The starting design is a nanobody that sits against the helices of a bacterial tetratricopeptide repeat protein, using all three CDR loops and a little of its framework.

Target sequence: MPSSDLTARMYFDQGQTAFTRGDYSGAEEYFKKAVEKDPQYHEAHRFLAESFEKQGFAHRARNAWERLHRITRDTAEQAEIKKRIDAL

Starting nanobody, numbered sequentially along the chain: QVQLVESGGGLVQAGGSLRLSCAASGATSSLLAITWFRQAPGKEREFVAAVFLSNGSTTYLPSVKGRFTISRDNAKNTVYLQMSSLKPEDTAVYYCGGYSLDAPKNLDIYIYWGQGTQVTVSS

The two are predicted to dock like this:
């Protein structure tokens, strides 16, 4: 579900652009701003965690996945996030 | 610099339609989204609709969803707000807003505003 905060969505879109071109450090910066603007922004948290994974930052990735897990209420999504955490 | 010029406002009877235009010029490649806001006398500026330029996705104020449609003409750097089933409570000055990223330096988002166009809906 996209954020209702326009600025958060704009940061997220920029993060995705950076992520797609392989600029994972730049993507991380944008996704951080997106979650700062909207702490409930599920997709932004997910891509932040993936940005850390792509950079080889396993501990930071695990912490980001754990934050997403804490705000996630859907049981199937919780299980998927746990699988990502366990694989790190 | 980005300049935004609104047009298409006017007086219309309740139930009627209007199409607003927002023409963007200048450094438009920095724009992330084009938005419509409105401000009625004595009220705060209120979000109406947005189009995100990266993927064309749109979002609307719930009270206008189904009655208003935001769209863009990429060839003309122009965004439209098609307004249908207009009500007296839609009366306001409508402003086009352009959201721009100040990249790569500080990642702040800046907004450029047009001068506004008056929409008046009579009962």
């Amino acid at each position: 579900m996209p954020s209702s905060d326009l600025t958060a969505r704009m940061y997220f879109d920029q993060g995705q652009t950076a992520f797609t071109r392989g600029d994972y450090s730049g993507a991380e910066e944008y996704f951080k701003k997106a979650v700062e603007k909207d702490p409930q922004y599920h997709e932004a948290h997910r891509f932040l965690a993936e940005s850390f994974e792509k950079q080889g930052f396993a501990h930071r990735a695990r912490n980001a996945w754990e934050r997403l897990h804490r705000i996630t209420r859907d049981t199937a999504e919780q299980a998927e996030i746990k699988k990502r955490i366990d694989a790190l | 610099q980005v300049q935004l010029v609104e047009s298409g406002g006017g007086l219309v009877q309740a139930g009627g339609s209007l199409r607003l235009s927002c023409a963007a010029s200048g450094a438009t490649s920095s724009l992330l989204a084009i938005t419509w806001f409105r401000q009625a006398p004595g009220k705060e500026r209120e979000f109406v609709a947005a189009v995100f330029l990266s993927n064309g996705s749109t979002t609307y104020l719930p009270s206008v969803k189904g009655r208003f449609t935001i769209s863009r003409d990429n060839a003309k750097n122009t965004v439209y707000l098609q307004m249908s089933s207009l009500k007296p409570e839609d009366t306001a000055v409508y402003y086009c807003g352009g959201y721009s990223l100040d990249a790569p330096k500080n990642l702040d988002i800046y907004i450029y505003w047009g001068q506004g166009t008056q929409v008046t809906v009579s009962s």

The binder's L32, A33, F52, Y99 and I109 gather around target M10, while its framework F47 rests on target L6. To one side, binder S54 hydrogen-bonds to target D13; to the other, binder L101 and L107 lie against target Y30. All structures and effects on binding here are computed estimates, untested by experiment. Each variant is made from the best design so far and compared with it.

We begin in CDR3 with Y to S at position 99, where the tyrosine lies against target M10. The swap is predicted to be severely damaging. No reliable pose emerges, probably because serine is too small to cover the methionine as the ring does.

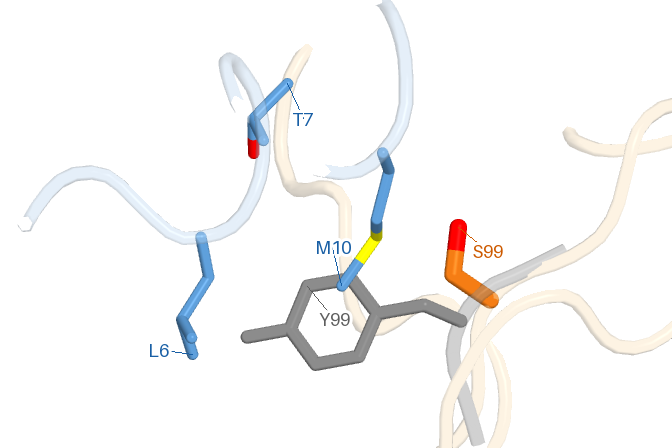
Y to S at position 99, overlaid on the earlier pose, with the old side chain gray, the new one orange and target L6, T7 and M10 blue. Each close-up shows one of several predicted models, with close polar atoms joined by dashes; the text counts only contacts that most of the models share.

The next variant combines T to S at position 35, S to V at 57, L to R at 107 and D to G at 108. T35, S57 and D108 only graze target L6, R9 and Y11, respectively. L107 contacts target Y30 and K33 and makes a backbone hydrogen bond to target Y11. Predicted binding is greatly reduced, and the pose is uncertain. Arginine may be repelled by target K33, but the four swaps cannot be separated.

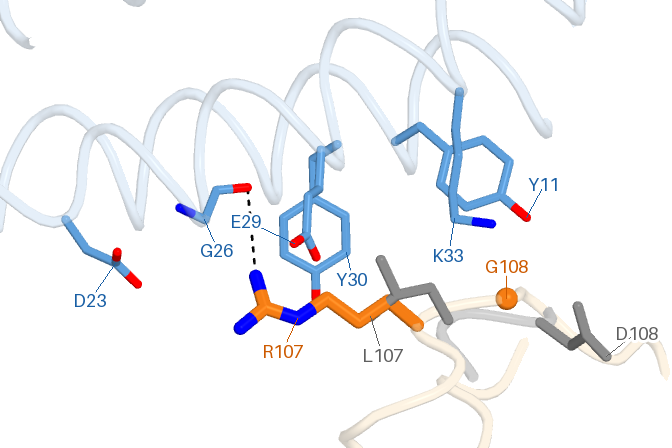
L to R at position 107 and D to G at 108, with target Y11, Y30, K33 and nearby residues.

Consider I to L at position 109, where the isoleucine nestles among target T7, M10 and Y11. The predicted effect is strongly negative, with no dependable placement of the binder. These side chains are isomers, so the position of the branch likely matters as well as hydrophobicity.

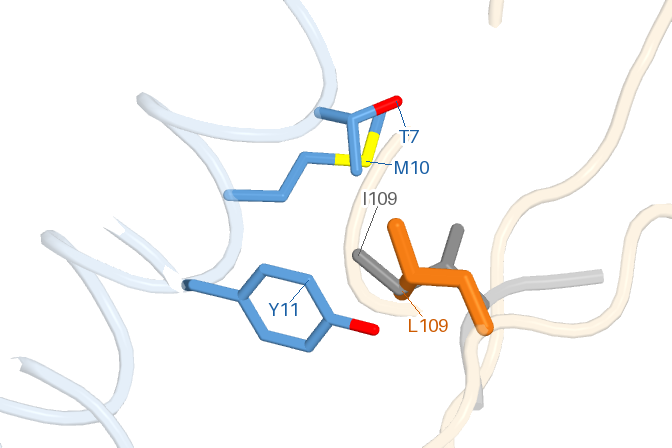
I to L at position 109, with target T7, M10 and Y11.

Next door, D to S at position 108 replaces an aspartate that just brushes target Y11. This is predicted to be highly damaging, and the model settles on no pose. So light a contact does not explain the result; the acidic group may support the loop's shape or supply useful charge.

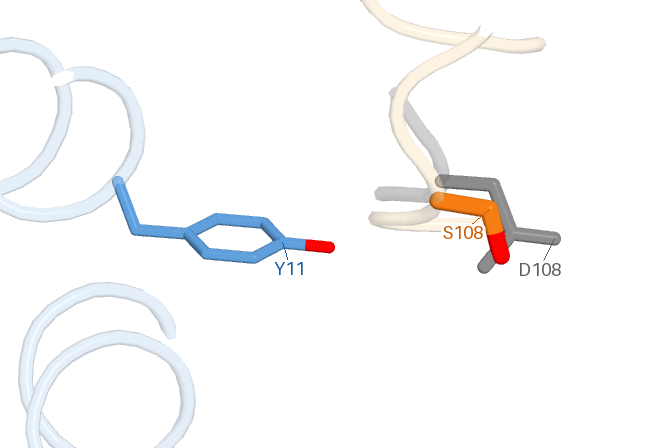
D to S at position 108, with target Y11.

Now take F to Y at position 52, T to S at 59, L to F at 101 and I to K at 109. F52 spans target L6, R9 and M10, T59 skims the first two, L101 meets target Y30, and I109 sits by target M10. Predicted binding is sharply reduced, leaving no trustworthy pose. A charge in the nonpolar site at 109 is one plausible cause among several.

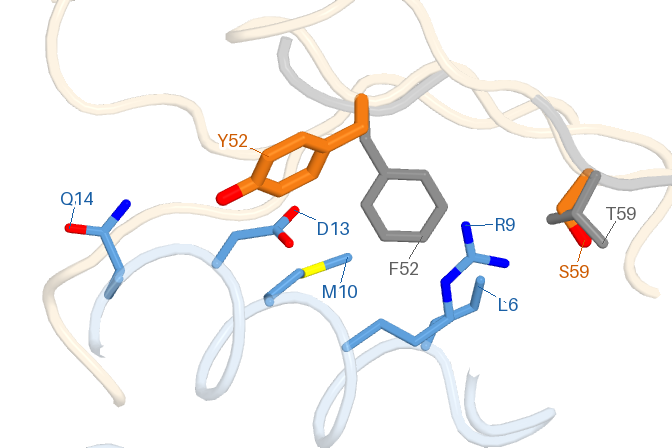
F to Y at position 52 and T to S at 59, overlaid on the earlier pose, with target L6, R9, M10, D13 and Q14.

In CDR2, F to L at position 52 is paired with N to S at 55. The phenylalanine covers target L6, R9 and M10, and the asparagine hardly reaches target D13. The predicted effect is positive, and both swaps carry forward. L52 keeps target L6 and R9, while S55 takes over from S54 in hydrogen-bonding to target D13. Binder T59 gains a hydrogen bond to target R9, and A50 replaces F47 against target L6. Smaller side chains may let the loop settle more favorably, though neither swap can take sole credit.

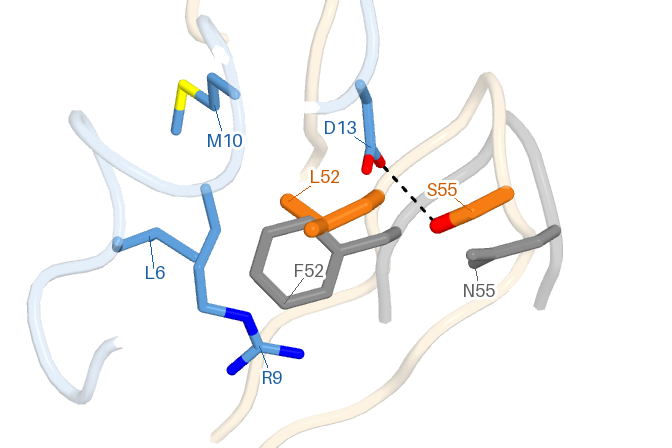
F to L at position 52 and N to S at 55, with target L6, R9, M10 and D13.

T to I at position 59 removes the hydroxyl that now bonds to target R9. The swap is predicted to be tolerated, with about the same result, so the threonine stays. I59 lies along that arginine, L52 reaches target D13, and S55 adds a backbone hydrogen bond to it. Meanwhile, A50 and L52 leave target L6, and S57 loses its bond to target R9. The gains and losses apparently balance.

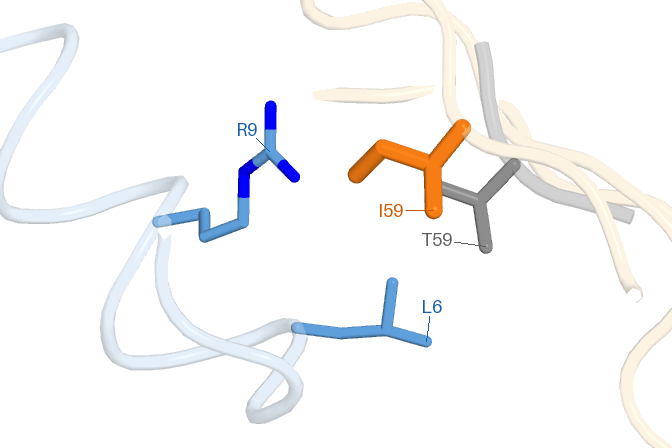
T to I at position 59, with target L6 and R9.

Another variant joins S to Q at position 57 with I to N at 109. The serine hydrogen-bonds to target R9, and the isoleucine touches target M10 and Y11. Predicted binding is much reduced, with no clear docking arrangement. Asparagine may be too polar for its site, although the longer glutamine could also contribute.

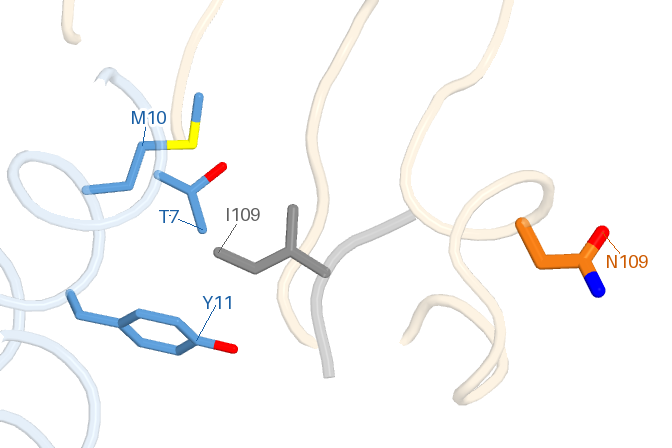
I to N at position 109, overlaid on the earlier pose, with target T7, M10 and Y11.

L to N at position 32, in CDR1, comes with D to V at 108. The leucine rests against target M10 and Q14; the aspartate grazes target Y11 and K33. The pair is predicted to be very damaging, and the pose is unresolved. Losing either the nonpolar contact or the acidic group could be responsible.

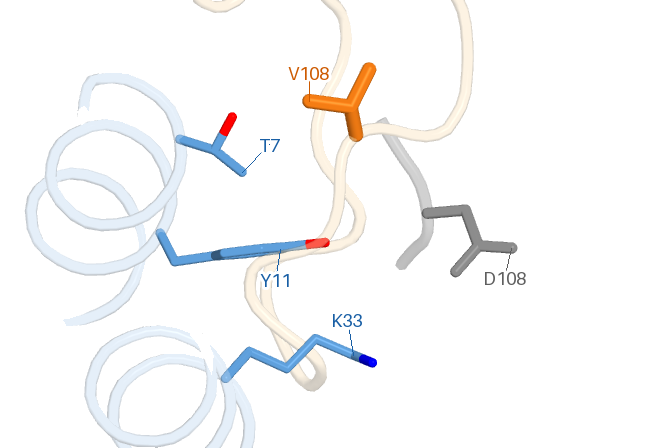
D to V at position 108, overlaid on the earlier pose, with target T7, Y11 and K33.

Two glutamates enter with T to E at position 59 and L to E at 107. The threonine bonds to target R9, and the leucine lies across target Y30 and K33. The predicted effect is heavily negative. Nearby positive charges might suggest salt bridges, but no credible pose appears. Glutamate at 107 may cover the tyrosine poorly or be repelled by target E29.

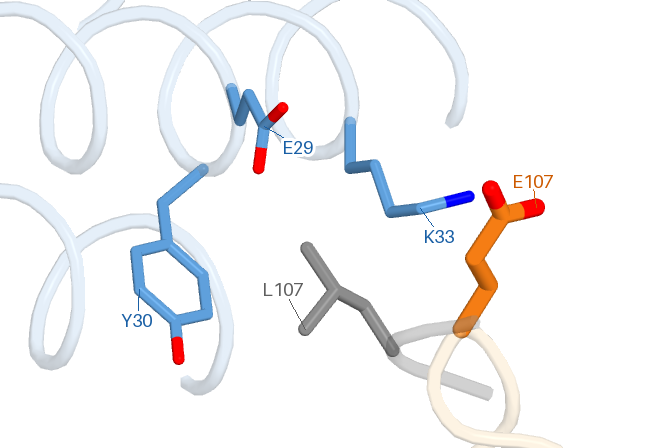
L to E at position 107, overlaid on the earlier pose, with target E29, Y30 and K33.

We turn to A to V at position 50 and D to Y at 108. The alanine contacts target L6, while the aspartate sits at the edge of target Y11 and K33. Predicted binding is again greatly reduced, and the binder cannot be placed with confidence. Valine may crowd its site, but losing the acid at 108 could suffice.

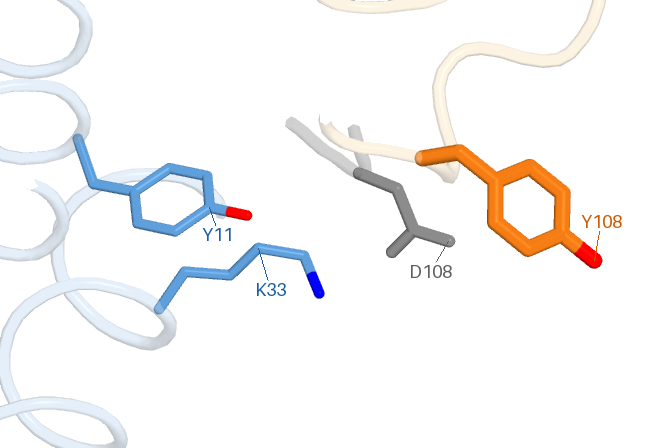
D to Y at position 108, overlaid on the earlier pose, with target Y11 and K33.

The following variant has L to M at position 52, Y to F at 99, L to Q at 101 and L to T at 107. L52 touches target L6 and R9, Y99 touches target L6 and M10, and the other two leucines meet target Y30. Together the swaps are predicted to be strongly damaging. M52 shifts to target M10, F99 keeps the tyrosine's partners, Q101 hydrogen-bonds to target Y30, and T107 bonds to target E29 and K33. Binder T35, F37 and F47 meet target L6 as A50 leaves it, but S55 and S57 lose their bonds to target D13 and R9. The new polar contacts seemingly cannot repay those losses and the reduced nonpolar cover on target Y30.

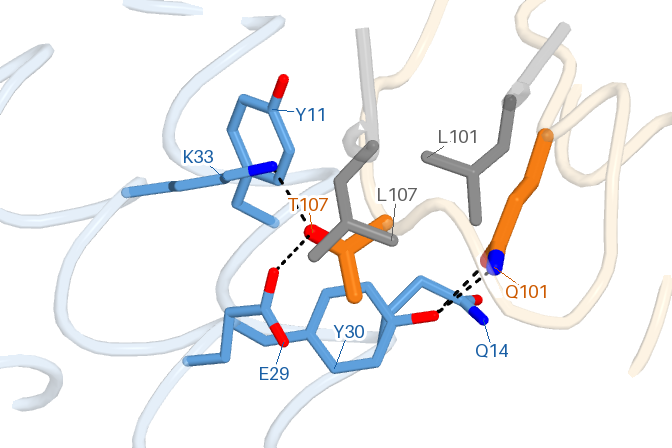
L to T at position 107 and L to Q at 101, with target Y11, Q14, E29, Y30 and K33.

L to K at position 52 replaces the leucine beside target L6 and R9. The predicted effect is markedly negative, and no convincing pose remains. Lysine would put a positive charge next to the arginine, which likely outweighs any attraction to target D13.

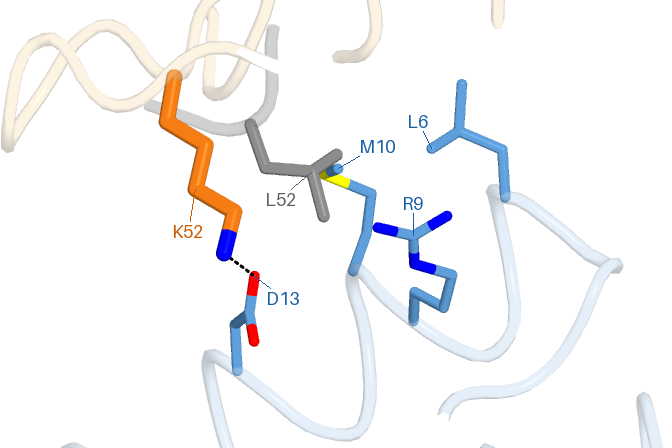
L to K at position 52, with target L6, R9, M10 and D13.

Next come A to P at position 50, S to T at 54, N to L at 106 and D to Y at 108. A50 touches target L6, S54 now hydrogen-bonds to target T17, and N106 and D108 brush target K33. Predicted binding is severely reduced, with the pose in doubt. Proline could distort the backbone, though the acid at 108 is also gone.

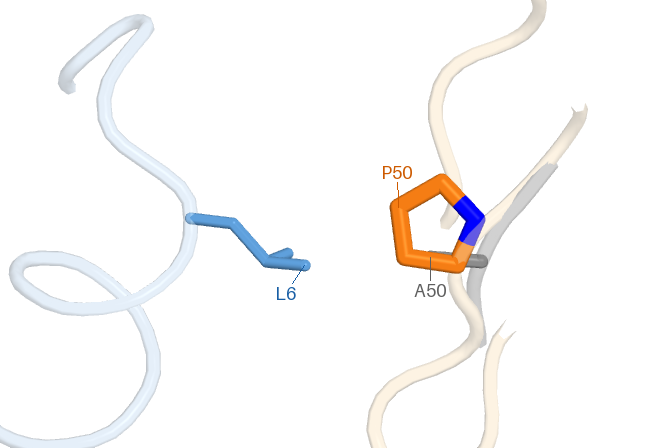
A to P at position 50, overlaid on the earlier pose, with target L6.

Now combine S to G at position 54, T to I at 59, P to G at 104 and K to P at 105. S54 and T59 hydrogen-bond to target T17 and R9, respectively; the two CDR3 residues have no lasting target contact. This set is predicted to be advantageous and becomes the best design so far. G54 bonds through its backbone to target D13, and I109 regains target T7. The other contact changes repeat those seen with I59 alone, while G104 and P105 stay clear of the target. Since I59 alone makes little difference, the gain may come from the backbone's approach to the aspartate, altered CDR3 flexibility, or the combination.

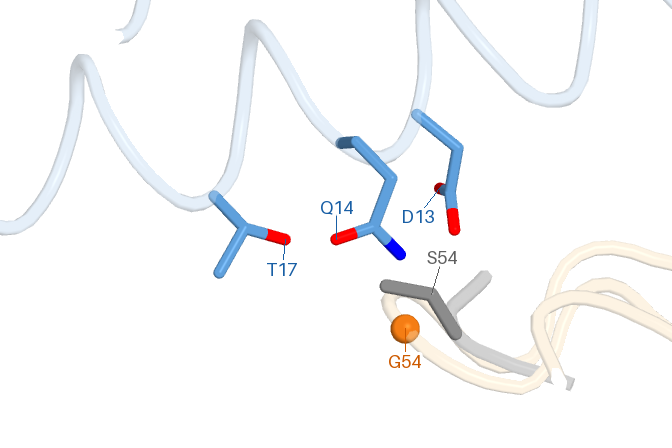
S to G at position 54, with target D13, Q14 and T17.

D to E at position 108 lengthens the side chain that skims target Y11. Predicted binding is essentially unchanged, and the aspartate is retained. Glutamate makes the same faint contact. Set beside the serine variant, this suggests that the acidic group matters more than its exact reach.

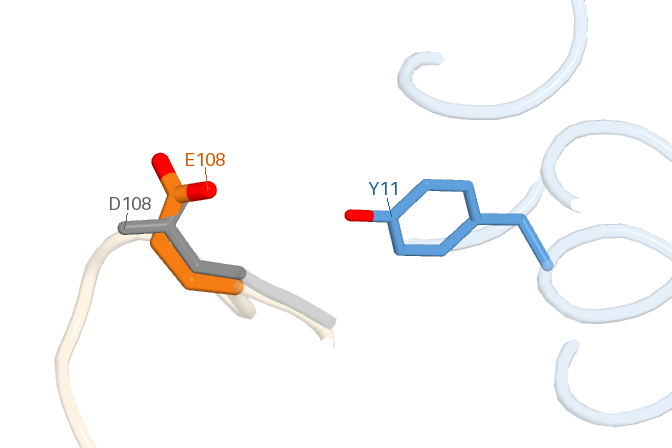
D to E at position 108, with target Y11.

With Y to I at position 99, we replace a ring that now contacts target L6 and M10. The predicted effect is strongly negative, and no pose is well supported. Isoleucine is hydrophobic, but like serine it lacks the broad, flat face that this site seems to need.

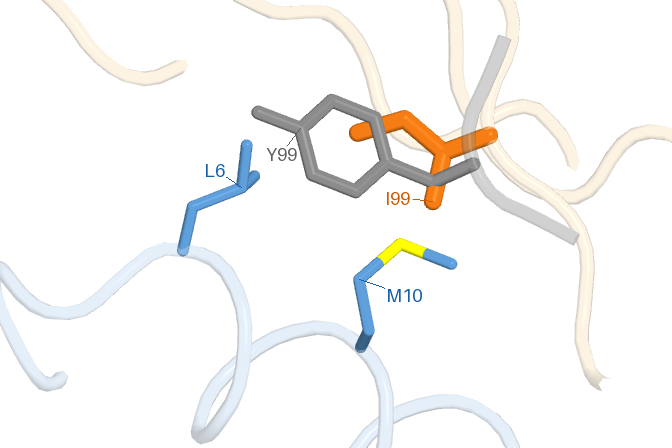
Y to I at position 99, with target L6 and M10.

L to I at position 32 moves the branch in a side chain lying against target M10 and Q14. Predicted binding is improved, and the swap is kept. I32 has the same partners, while Y99 loses target L6 and I109 loses target T7. These contacts do not explain the gain; branching nearer the backbone may give a snugger fit or a steadier loop.

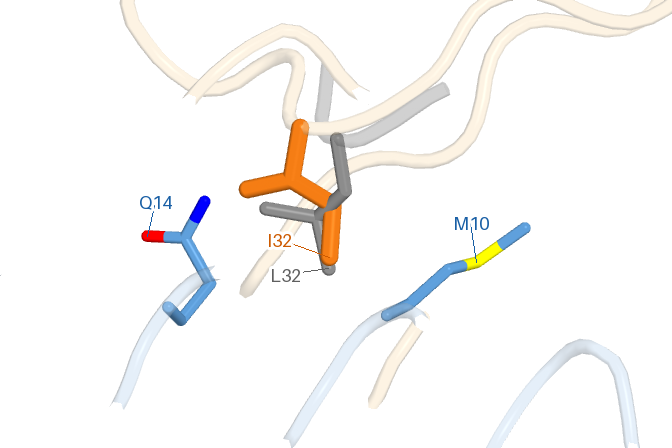
L to I at position 32, with target M10 and Q14.

This variant is the best overall, with a confidently modeled interface and predicted binding greatly improved over the start. It carries I32, L52, G54, S55, I59, G104 and P105.

Final sequence: QVQLVESGGGLVQAGGSLRLSCAASGATSSLIAITWFRQAPGKEREFVAAVLLGSGSTIYLPSVKGRFTISRDNAKNTVYLQMSSLKPEDTAVYYCGGYSLDAGPNLDIYIYWGQGTQVTVSS

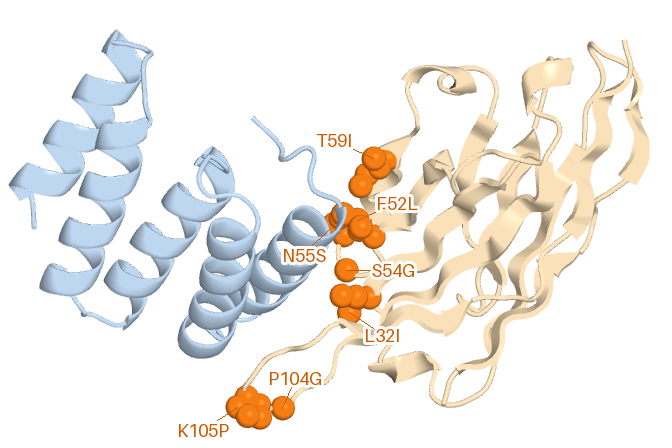
The final complex, with the target pale blue, the binder pale orange and side chains that differ from the start as orange spheres.

For this target, the predictions favor close nonpolar cover of M10 by binder I32, A33, Y99 and I109, with F47 against target L6. Shape appears to count: isoleucine is preferred to leucine at both 32 and 109, and tyrosine to serine or isoleucine at 99. Around target Y30 they favor keeping binder L101 and L107, although replacements there occur only in combinations. The backbones of binder L107 and N106 add hydrogen bonds to target Y11 and K33.

In CDR2, the favored arrangement places small residues, G54 and S55, within hydrogen-bonding reach of target D13, and lays L52 and I59 along target R9, with threonine an apparent alternative at 59. The predictions argue against lysine at 52, against polar or charged replacements in the nonpolar patches, and against removing the acid at 108, however slight its contact with the target looks.